A nanobody against a bacterial 3-oxoacyl-(acyl-carrier-protein) reductase

Our target is a bacterial 3-oxoacyl-(acyl-carrier-protein) reductase: MDQMVQYMKKLENKVALVTGASKGIGAAIAKKLATEGAAVVVNYGAAQADAEKVVAEIVNNGGKAIAIQADVSKAADVDRLFAEALSRYGSLDVLVNNAGIYEWAPIEAFTEESFHRQFNINVLGLILASKIAVNSFGEKGGSIINIGSVVSSATPAGSAVYTATKSAVDGITRVLSKELGPRNIRVNSINPGVVATEGSRAAGFVGSEFAEAMANETPLRRIGEPDDIAAVAAFLASDDSKWLTGELILASGGLR

And here is the nanobody we start from: EVQLVESGGGLVQAGGFLRLSCELRGSISSNYISAWFRQAPGKEREFVAGMDSKTYYGEFVKGRFTISRDNAKSTVYLQMSSLKPEDTAIYFCARIVSRFFLFFDAGFVYWGRGTQVTVSS

Predicted starting complex, target first:
Amino acid sequence: MDQMVQYMKKLENKVALVTGASKGIGAAIAKKLATEGAAVVVNYGAAQADAEKVVAEIVNNGGKAIAIQADVSKAADVDRLFAEALSRYGSLDVLVNNAGIYEWAPIEAFTEESFHRQFNINVLGLILASKIAVNSFGEKGGSIINIGSVVSSATPAGSAVYTATKSAVDGITRVLSKELGPRNIRVNSINPGVVATEGSRAAGFVGSEFAEAMANETPLRRIGEPDDIAAVAAFLASDDSKWLTGELILASGGLR
Amino acid sequence: EVQLVESGGGLVQAGGFLRLSCELRGSISSNYISAWFRQAPGKEREFVAGMDSKTYYGEFVKGRFTISRDNAKSTVYLQMSSLKPEDTAIYFCARIVSRFFLFFDAGFVYWGRGTQVTVSS
Repeated sequence: MDQMVQYMKKLENKVALVTGASKGIGAAIAKKLATEGAAVVVNYGAAQADAEKVVAEIVNNGGKAIAIQADVSKAADVDRLFAEALSRYGSLDVLVNNAGIYEWAPIEAFTEESFHRQFNINVLGLILASKIAVNSFGEKGGSIINIGSVVSSATPAGSAVYTATKSAVDGITRVLSKELGPRNIRVNSINPGVVATEGSRAAGFVGSEFAEAMANETPLRRIGEPDDIAAVAAFLASDDSKWLTGELILASGGLR
Repeated sequence: EVQLVESGGGLVQAGGFLRLSCELRGSISSNYISAWFRQAPGKEREFVAGMDSKTYYGEFVKGRFTISRDNAKSTVYLQMSSLKPEDTAIYFCARIVSRFFLFFDAGFVYWGRGTQVTVSS
């Protein structure tokens, strides 16, 4: 006698908000969380068309998503972002702090303007979103997933300010995990290595001999893809990771 | 002040040859990666060739283009052969602070002003 077994998807009935989700790693995370059953808020800064494409893809595959514009470095924008998300979906269970920028320069080309741009998005924006998310999670708690970077351990030349922002994110992850644990709110980081993006493909780096050289230096012998990161994010969003908080997970194929 | 000065662009027939030069005026660390990029109208800037202790080529120019340098003249070259109409672009020389920059779409790069290469069919 065959019986149809009904089971719930990993993130069924959860609501996730992903910052900077119009392209790259953020878009892949948004799509993966939706495939696993979550309703997803796709936050974007300026790239509305790209964000709407992500939403359309999710909806066309039977998922739930909306796009909401916000500059995460602005407190008023973050307030509105979360108010609109809660108005649409009624709750929040997962925050993915993915919005970020990077500007690489040797130390002699340092500018205060670049410092503030990177810190205001990568650090202040993360803190502002996390502050509101804590007030938006229900009694069951939630999961905060910060997108860090391999640079906080690999420390490559030309990255002083960017590495400082991602090192700050590592510290904030550990601090908030201790503060929020009693409320059943887990806080973890994914620290990606080198990941092929739409931009690196368009610039011709993917498929080049530089890409081959980077792959040969990577233990798993390839360049990462956004889906490699998205799978880890889905795990950290789910109850499968309920005993993990304060962890900095290096997702780099072994490059460090 | 650092300045990169390209020369050697021009009009050439398909199947032809061209040699681009990029002279560095000023001083920068020898640890910078020497590179060539190109940008066709309406397209994003695309990696062509790079070198540190080894040479690296983009997929569509491999076997046809050769990057080299003359440290005594502070000059980097791009020897182009078997040129195709698809190679028509503004060619920029560059000095790149890190190999990681090649996978990030932003950062500090010393750029030349560019030189036009036009390949007629």

Nobody has measured binding here; every structure and outcome is a computed prediction. Numbering runs sequentially along each chain, without an antibody scheme.

Let's look at the site. The binder's CDR3 lies across target loops carrying Y102, W104, P156 and V194, and reaches the helical residues F210, M214 and E217. Its framework and CDR2 meet the target from A202 to F210, while CDR1 sits by target P106.

1. We begin with V97→P and R99→I in CDR3. This variant's predicted affinity is lower than that of the starting design, which we keep. Originally, V97 rests against target P106 and G158, while R99 lies on target F210 and forms a salt bridge with E217. Isoleucine cannot pair with that charge, and proline restricts the backbone. Either could matter, but the variant cannot be placed reliably, so its contacts are unknown.

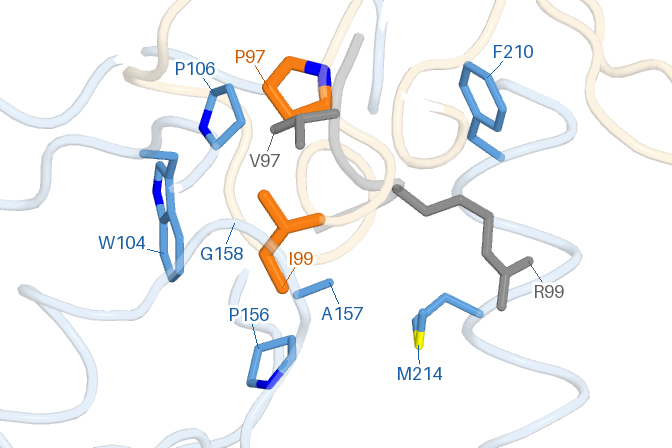
R99→I and V97→P near target P106, G158 and F210, with old side chains gray, new ones orange and target residues blue. Dashes in these pictures mark polar contacts in a single prediction; only those that persist from model to model count as bonds in the text.

2. Next, V97→P comes with F103→E. The complex is predicted to be far looser than with the starting design, so neither is kept. Binder F103 sits against target V194, A211 and M214, a nonpolar patch where a carboxylate would probably be costly to bury. Again there is no dependable pose, and we cannot separate the glutamate's effect from the proline's.

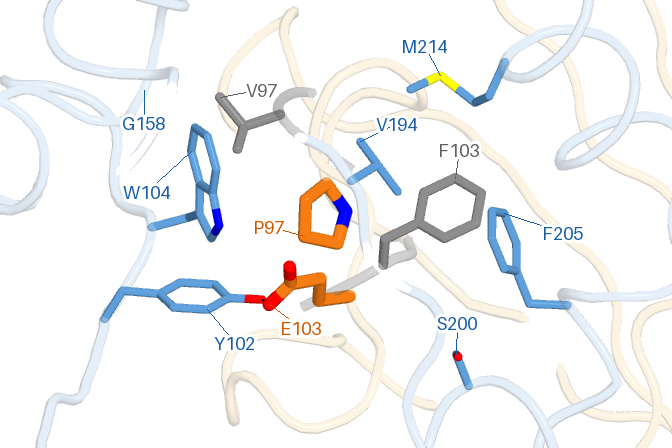
F103→E and V97→P, with target G158, V194, F205 and M214.

3. F100→W and F108→P in the binder are expected to raise affinity, and this becomes the best design so far. F100 touches target W104, P156, V194 and M214. Tryptophan keeps these and also reaches V150, A154 and L255. P108 gives up the backbone hydrogen bond F108 made with target W104, while binder F104 gains one to target Y102. Better filling of a hydrophobic pocket is the plausible reason, although the tryptophan is not tested alone.

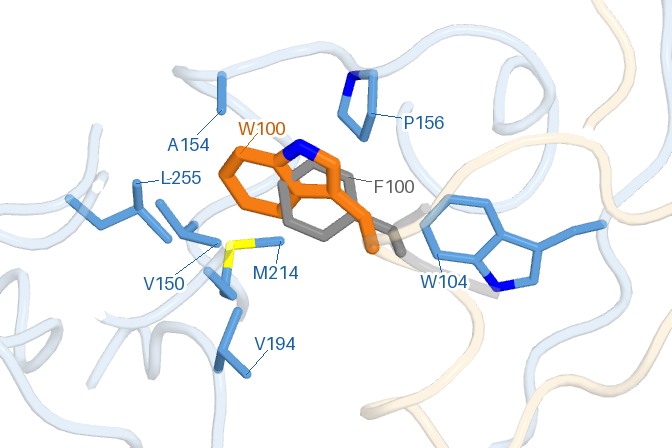
F100→W among target W104, V150, A154, P156, V194, M214 and L255.

4. Now to CDR1, with S29→I and Y32→K. The variant's modelled affinity is lower than that of the best design so far, and we set it aside. S29 only grazes target E108, but Y32 lies against P106, and neither replacement holds a lasting contact. Binder F103 also slips off target F205. Aromatic rings stack well on proline, so losing the tyrosine may be the larger cost.

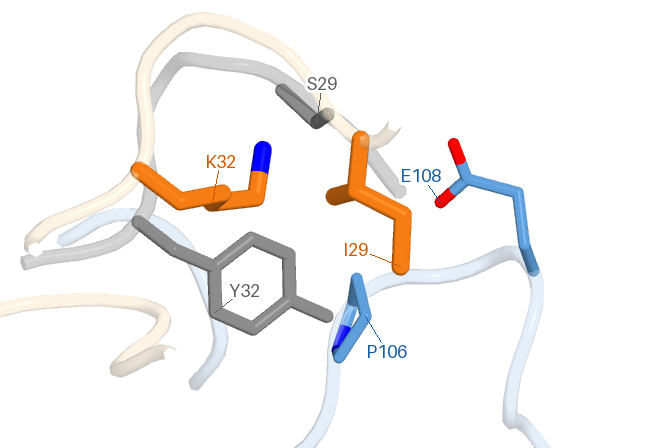
Y32→K and S29→I beside target P106 and E108.

5. Take F103→I with A106→N. The modelled complex is likely much looser than with the best design so far, so both are dropped. In that design, F103 touches target V194, F205, F210 and A211; isoleucine retains only V194. N106 turns alanine's glancing contact into a hydrogen bond to the backbone of target Y102, but binder F47 loses its backbone bond with target A203. I infer that position 103 needs bulk as well as hydrophobicity.

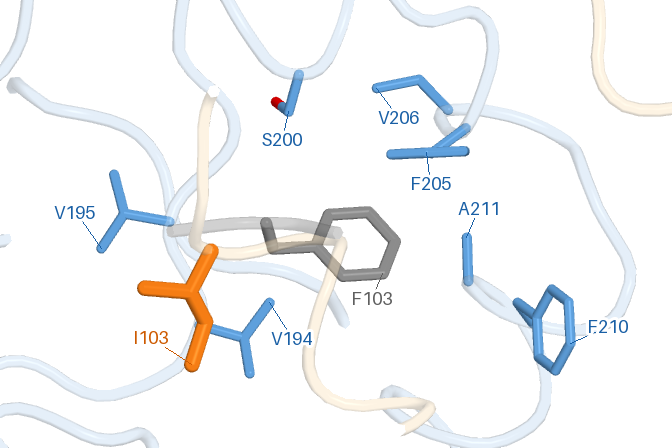
F103→I, with target V194, F205, F210 and A211.

6. S98→A and F103→H are expected to lower affinity sharply, and we keep neither. Binder S98 only brushes target P156 and A157, whereas F103 is well embedded. Histidine is aromatic, but smaller and more polar, which probably suits that greasy patch poorly. With no trustworthy pose, this remains a chemical argument.

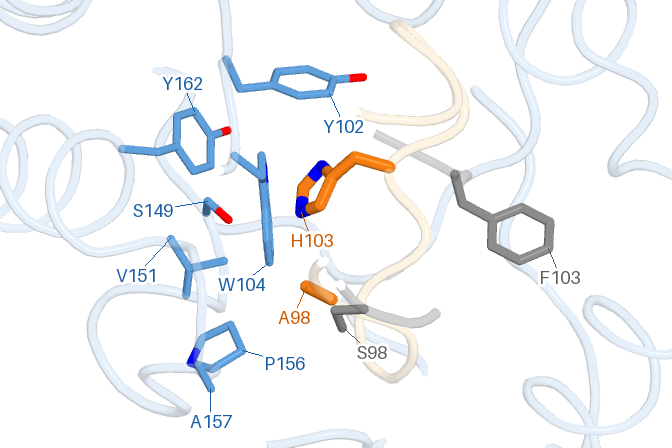
F103→H and S98→A, with target W104, P156, A157 and Y162.

7. Here we have L102→M and D105→M. Predicted affinity is about the same as for the best design so far, which stays. Methionine, like leucine, lies against target F205 and F210. At 105, the side chain leaves target Y102 for S200, A203 and F205. Meanwhile, binder V97 and F101 lose target W104, and W100 loses M214. The gains and losses may simply cancel.

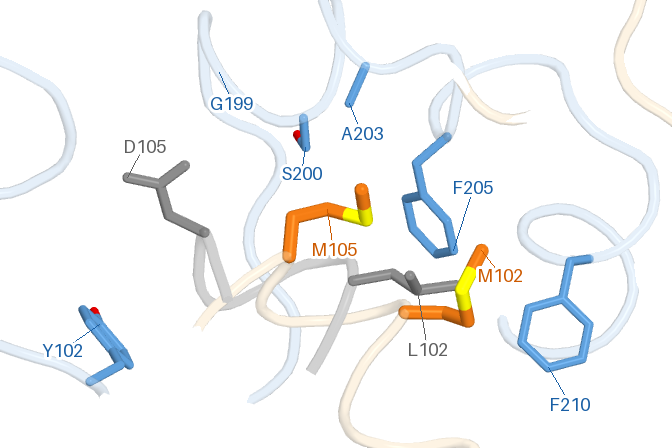
D105→M and L102→M near target Y102, S200, A203, F205 and F210.

8. L102→M returns, with F101→L. The complex is predicted to be about as tight as with the best design so far, and neither mutation is adopted. L101 touches target W104 as phenylalanine did, and M102 keeps target F205 and F210. Both positions seem to tolerate a different nonpolar side chain.

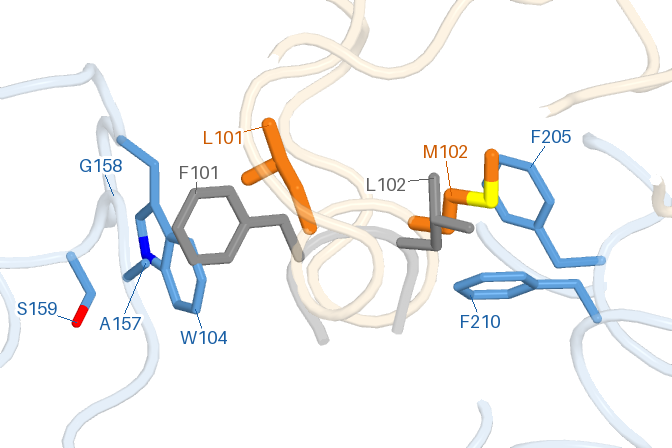
L102→M and F101→L beside target W104, F205 and F210.

9. F101→A, L102→I and F103→W together are expected to raise affinity, and all three go forward. A101 still touches target W104, and I102 still meets F205 and F210. W103 keeps the phenylalanine's partners and adds target S200, V206, M214 and I223. Elsewhere, binder S98 gains a hydrogen bond to the backbone of target A157, while W100 loses M214 and F104 loses its bond to target Y102. The larger ring is the likeliest contributor, consistent with how smaller or more polar residues fare at 103, but it is not isolated.

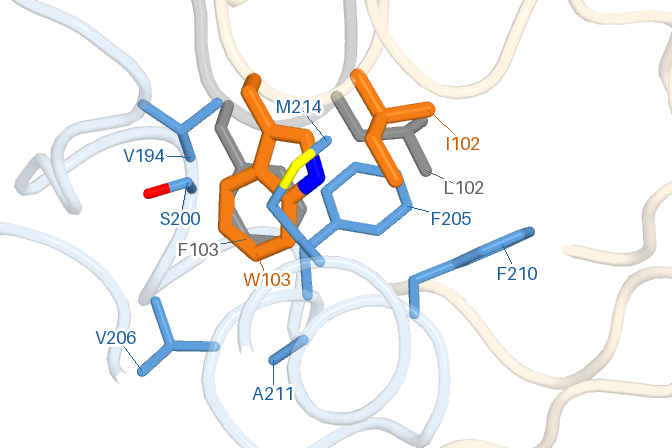
F103→W and L102→I, with target V194, S200, F205, V206, F210, A211 and M214.

10. Consider Y57→V with F104→D. This variant's computed affinity is far lower than that of the best design so far, so it is discarded. Y57 hydrogen-bonds through its backbone to target E209, which valine scarcely reaches. Binder F104 nestles among target Y102, W104, V151 and Y162; aspartate keeps only Y102. Binder F47 also loses target A203 and F205, and K62 loses packing against E209, although new contacts appear at target A203, G204 and F210. Charge in an aromatic pocket and a disturbed hold on E209 could both be responsible.

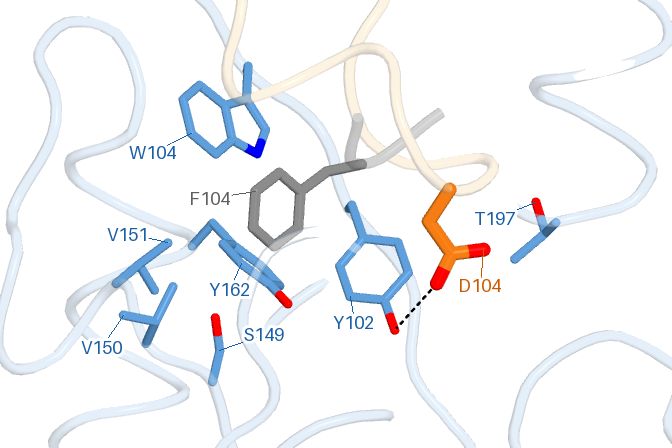
F104→D among target Y102, W104, V151 and Y162.

11. Back in CDR1, we have S30→G and N31→H. The complex is predicted to be tighter than with the best design so far, and both mutations are kept. Neither original residue has a steady partner. G30 just skims target E108, and H31 makes no lasting contact. Binder S98 even loses its bond to target A157, and W103 loses M214. The contacts don't explain this result.

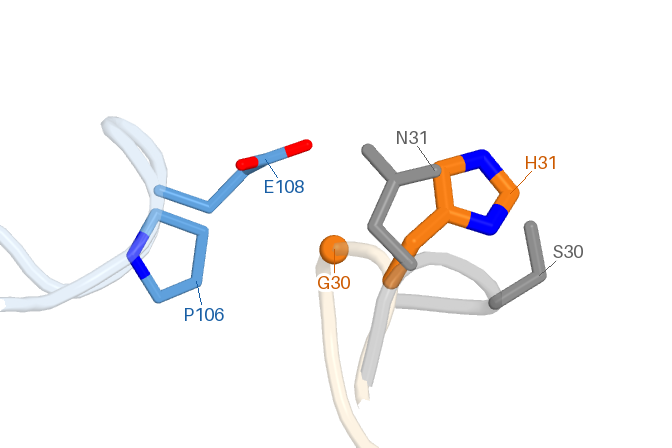
S30→G and N31→H near target P106 and E108, with the old binder laid onto the new pose.

12. V97→P, W100→M and I102→L are expected to lower affinity greatly, so none is retained. P97 trades target A105 and G158 for W104. M100 holds only P156 from the tryptophan's broad pocket, and L102 keeps target F205 but not F210. Binder Y57 loses its bond to the backbone of target E209, and F104 leaves target W104, while S98 and A106 pick up contacts nearby. Since leucine served at 102 earlier, I suspect the underfilled pocket, the proline, or both.

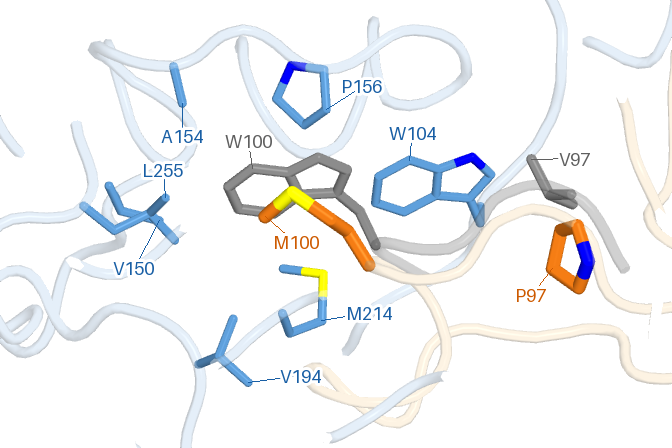
W100→M and V97→P, with target W104, V150, A154, P156, V194, M214 and L255.

13. Now G30→K and Y57→K. The variant's predicted affinity is lower than that of the best design so far, which stands. K30 loses glycine's faint touch on target E108. K57 preserves the tyrosine's contacts with target E209, but binder K62 loses its salt bridge and packing there, while F60 picks up target G204. Perhaps the added positive charge displaces K62. Neither lysine forms a salt bridge with its neighboring glutamate.

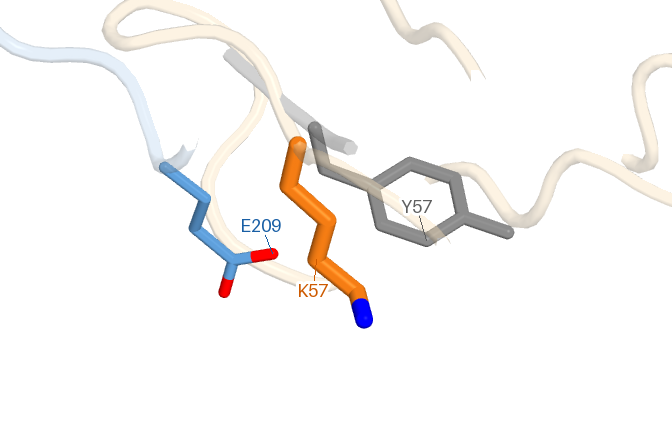
Y57→K beside target E209.

14. We turn to R99→A with W100→M. The modelled complex is likely far looser than with the best design so far, and both are rejected. A99 still touches target F210 but cannot bridge to E217. M100 keeps only target W104 and P156. Binder V97 also loses target G158, and W103 loses I223. A lost charge pair and a poorly filled pocket probably both count.

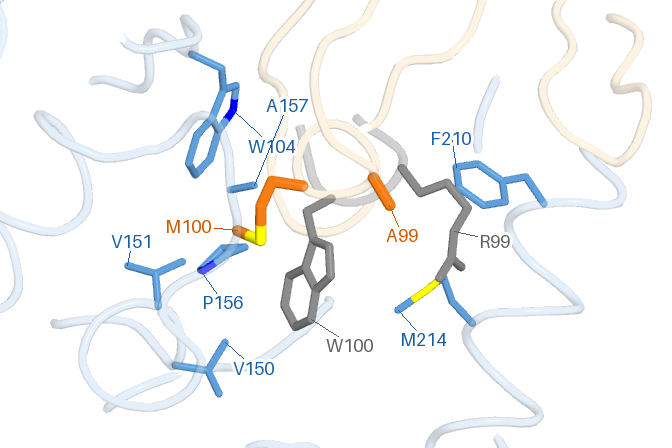
W100→M and R99→A, with target W104, V150, P156, F210 and M214.

The best design overall is therefore variant 11, carrying S30→G, N31→H, F100→W, F101→A, L102→I, F103→W and F108→P. It is predicted to bind far better than the start, with a confidently modelled interface.

Its sequence is: EVQLVESGGGLVQAGGFLRLSCELRGSISGHYISAWFRQAPGKEREFVAGMDSKTYYGEFVKGRFTISRDNAKSTVYLQMSSLKPEDTAIYFCARIVSRWAIWFDAGPVYWGRGTQVTVSS

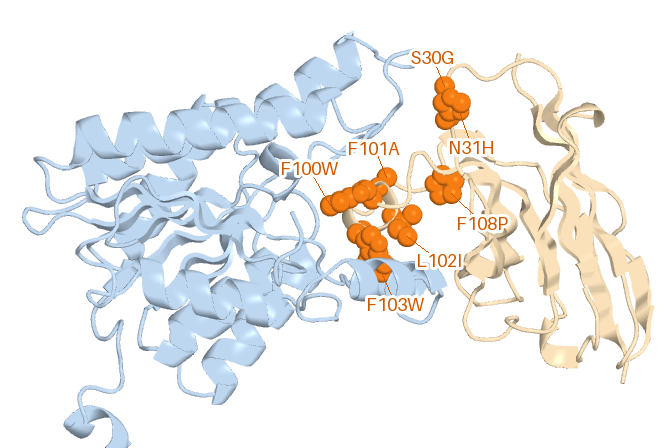
The whole final complex, target pale blue and binder pale orange, with side chains that differ from the start as orange spheres.

So what does this target want? The predictions favor large aromatic side chains in CDR3: W100 in the target pocket lined by W104, V150, P156 and L255; W103 against target V194, F205 and F210; and F104 among target Y102, W104 and Y162. Binder positions 101 and 102 accept several nonpolar residues.

Around that core, they favor keeping binder R99 and K62 paired with target E217 and E209, the backbone bonds from binder F47 and Y57 to target A203 and E209, and binder Y32 on target P106. They disfavor smaller or polar residues at binder positions 100, 103 and 104, proline at 97, and the added lysines tried in CDR1 and CDR2. Because mutations always come in groups here, each preference is an inference.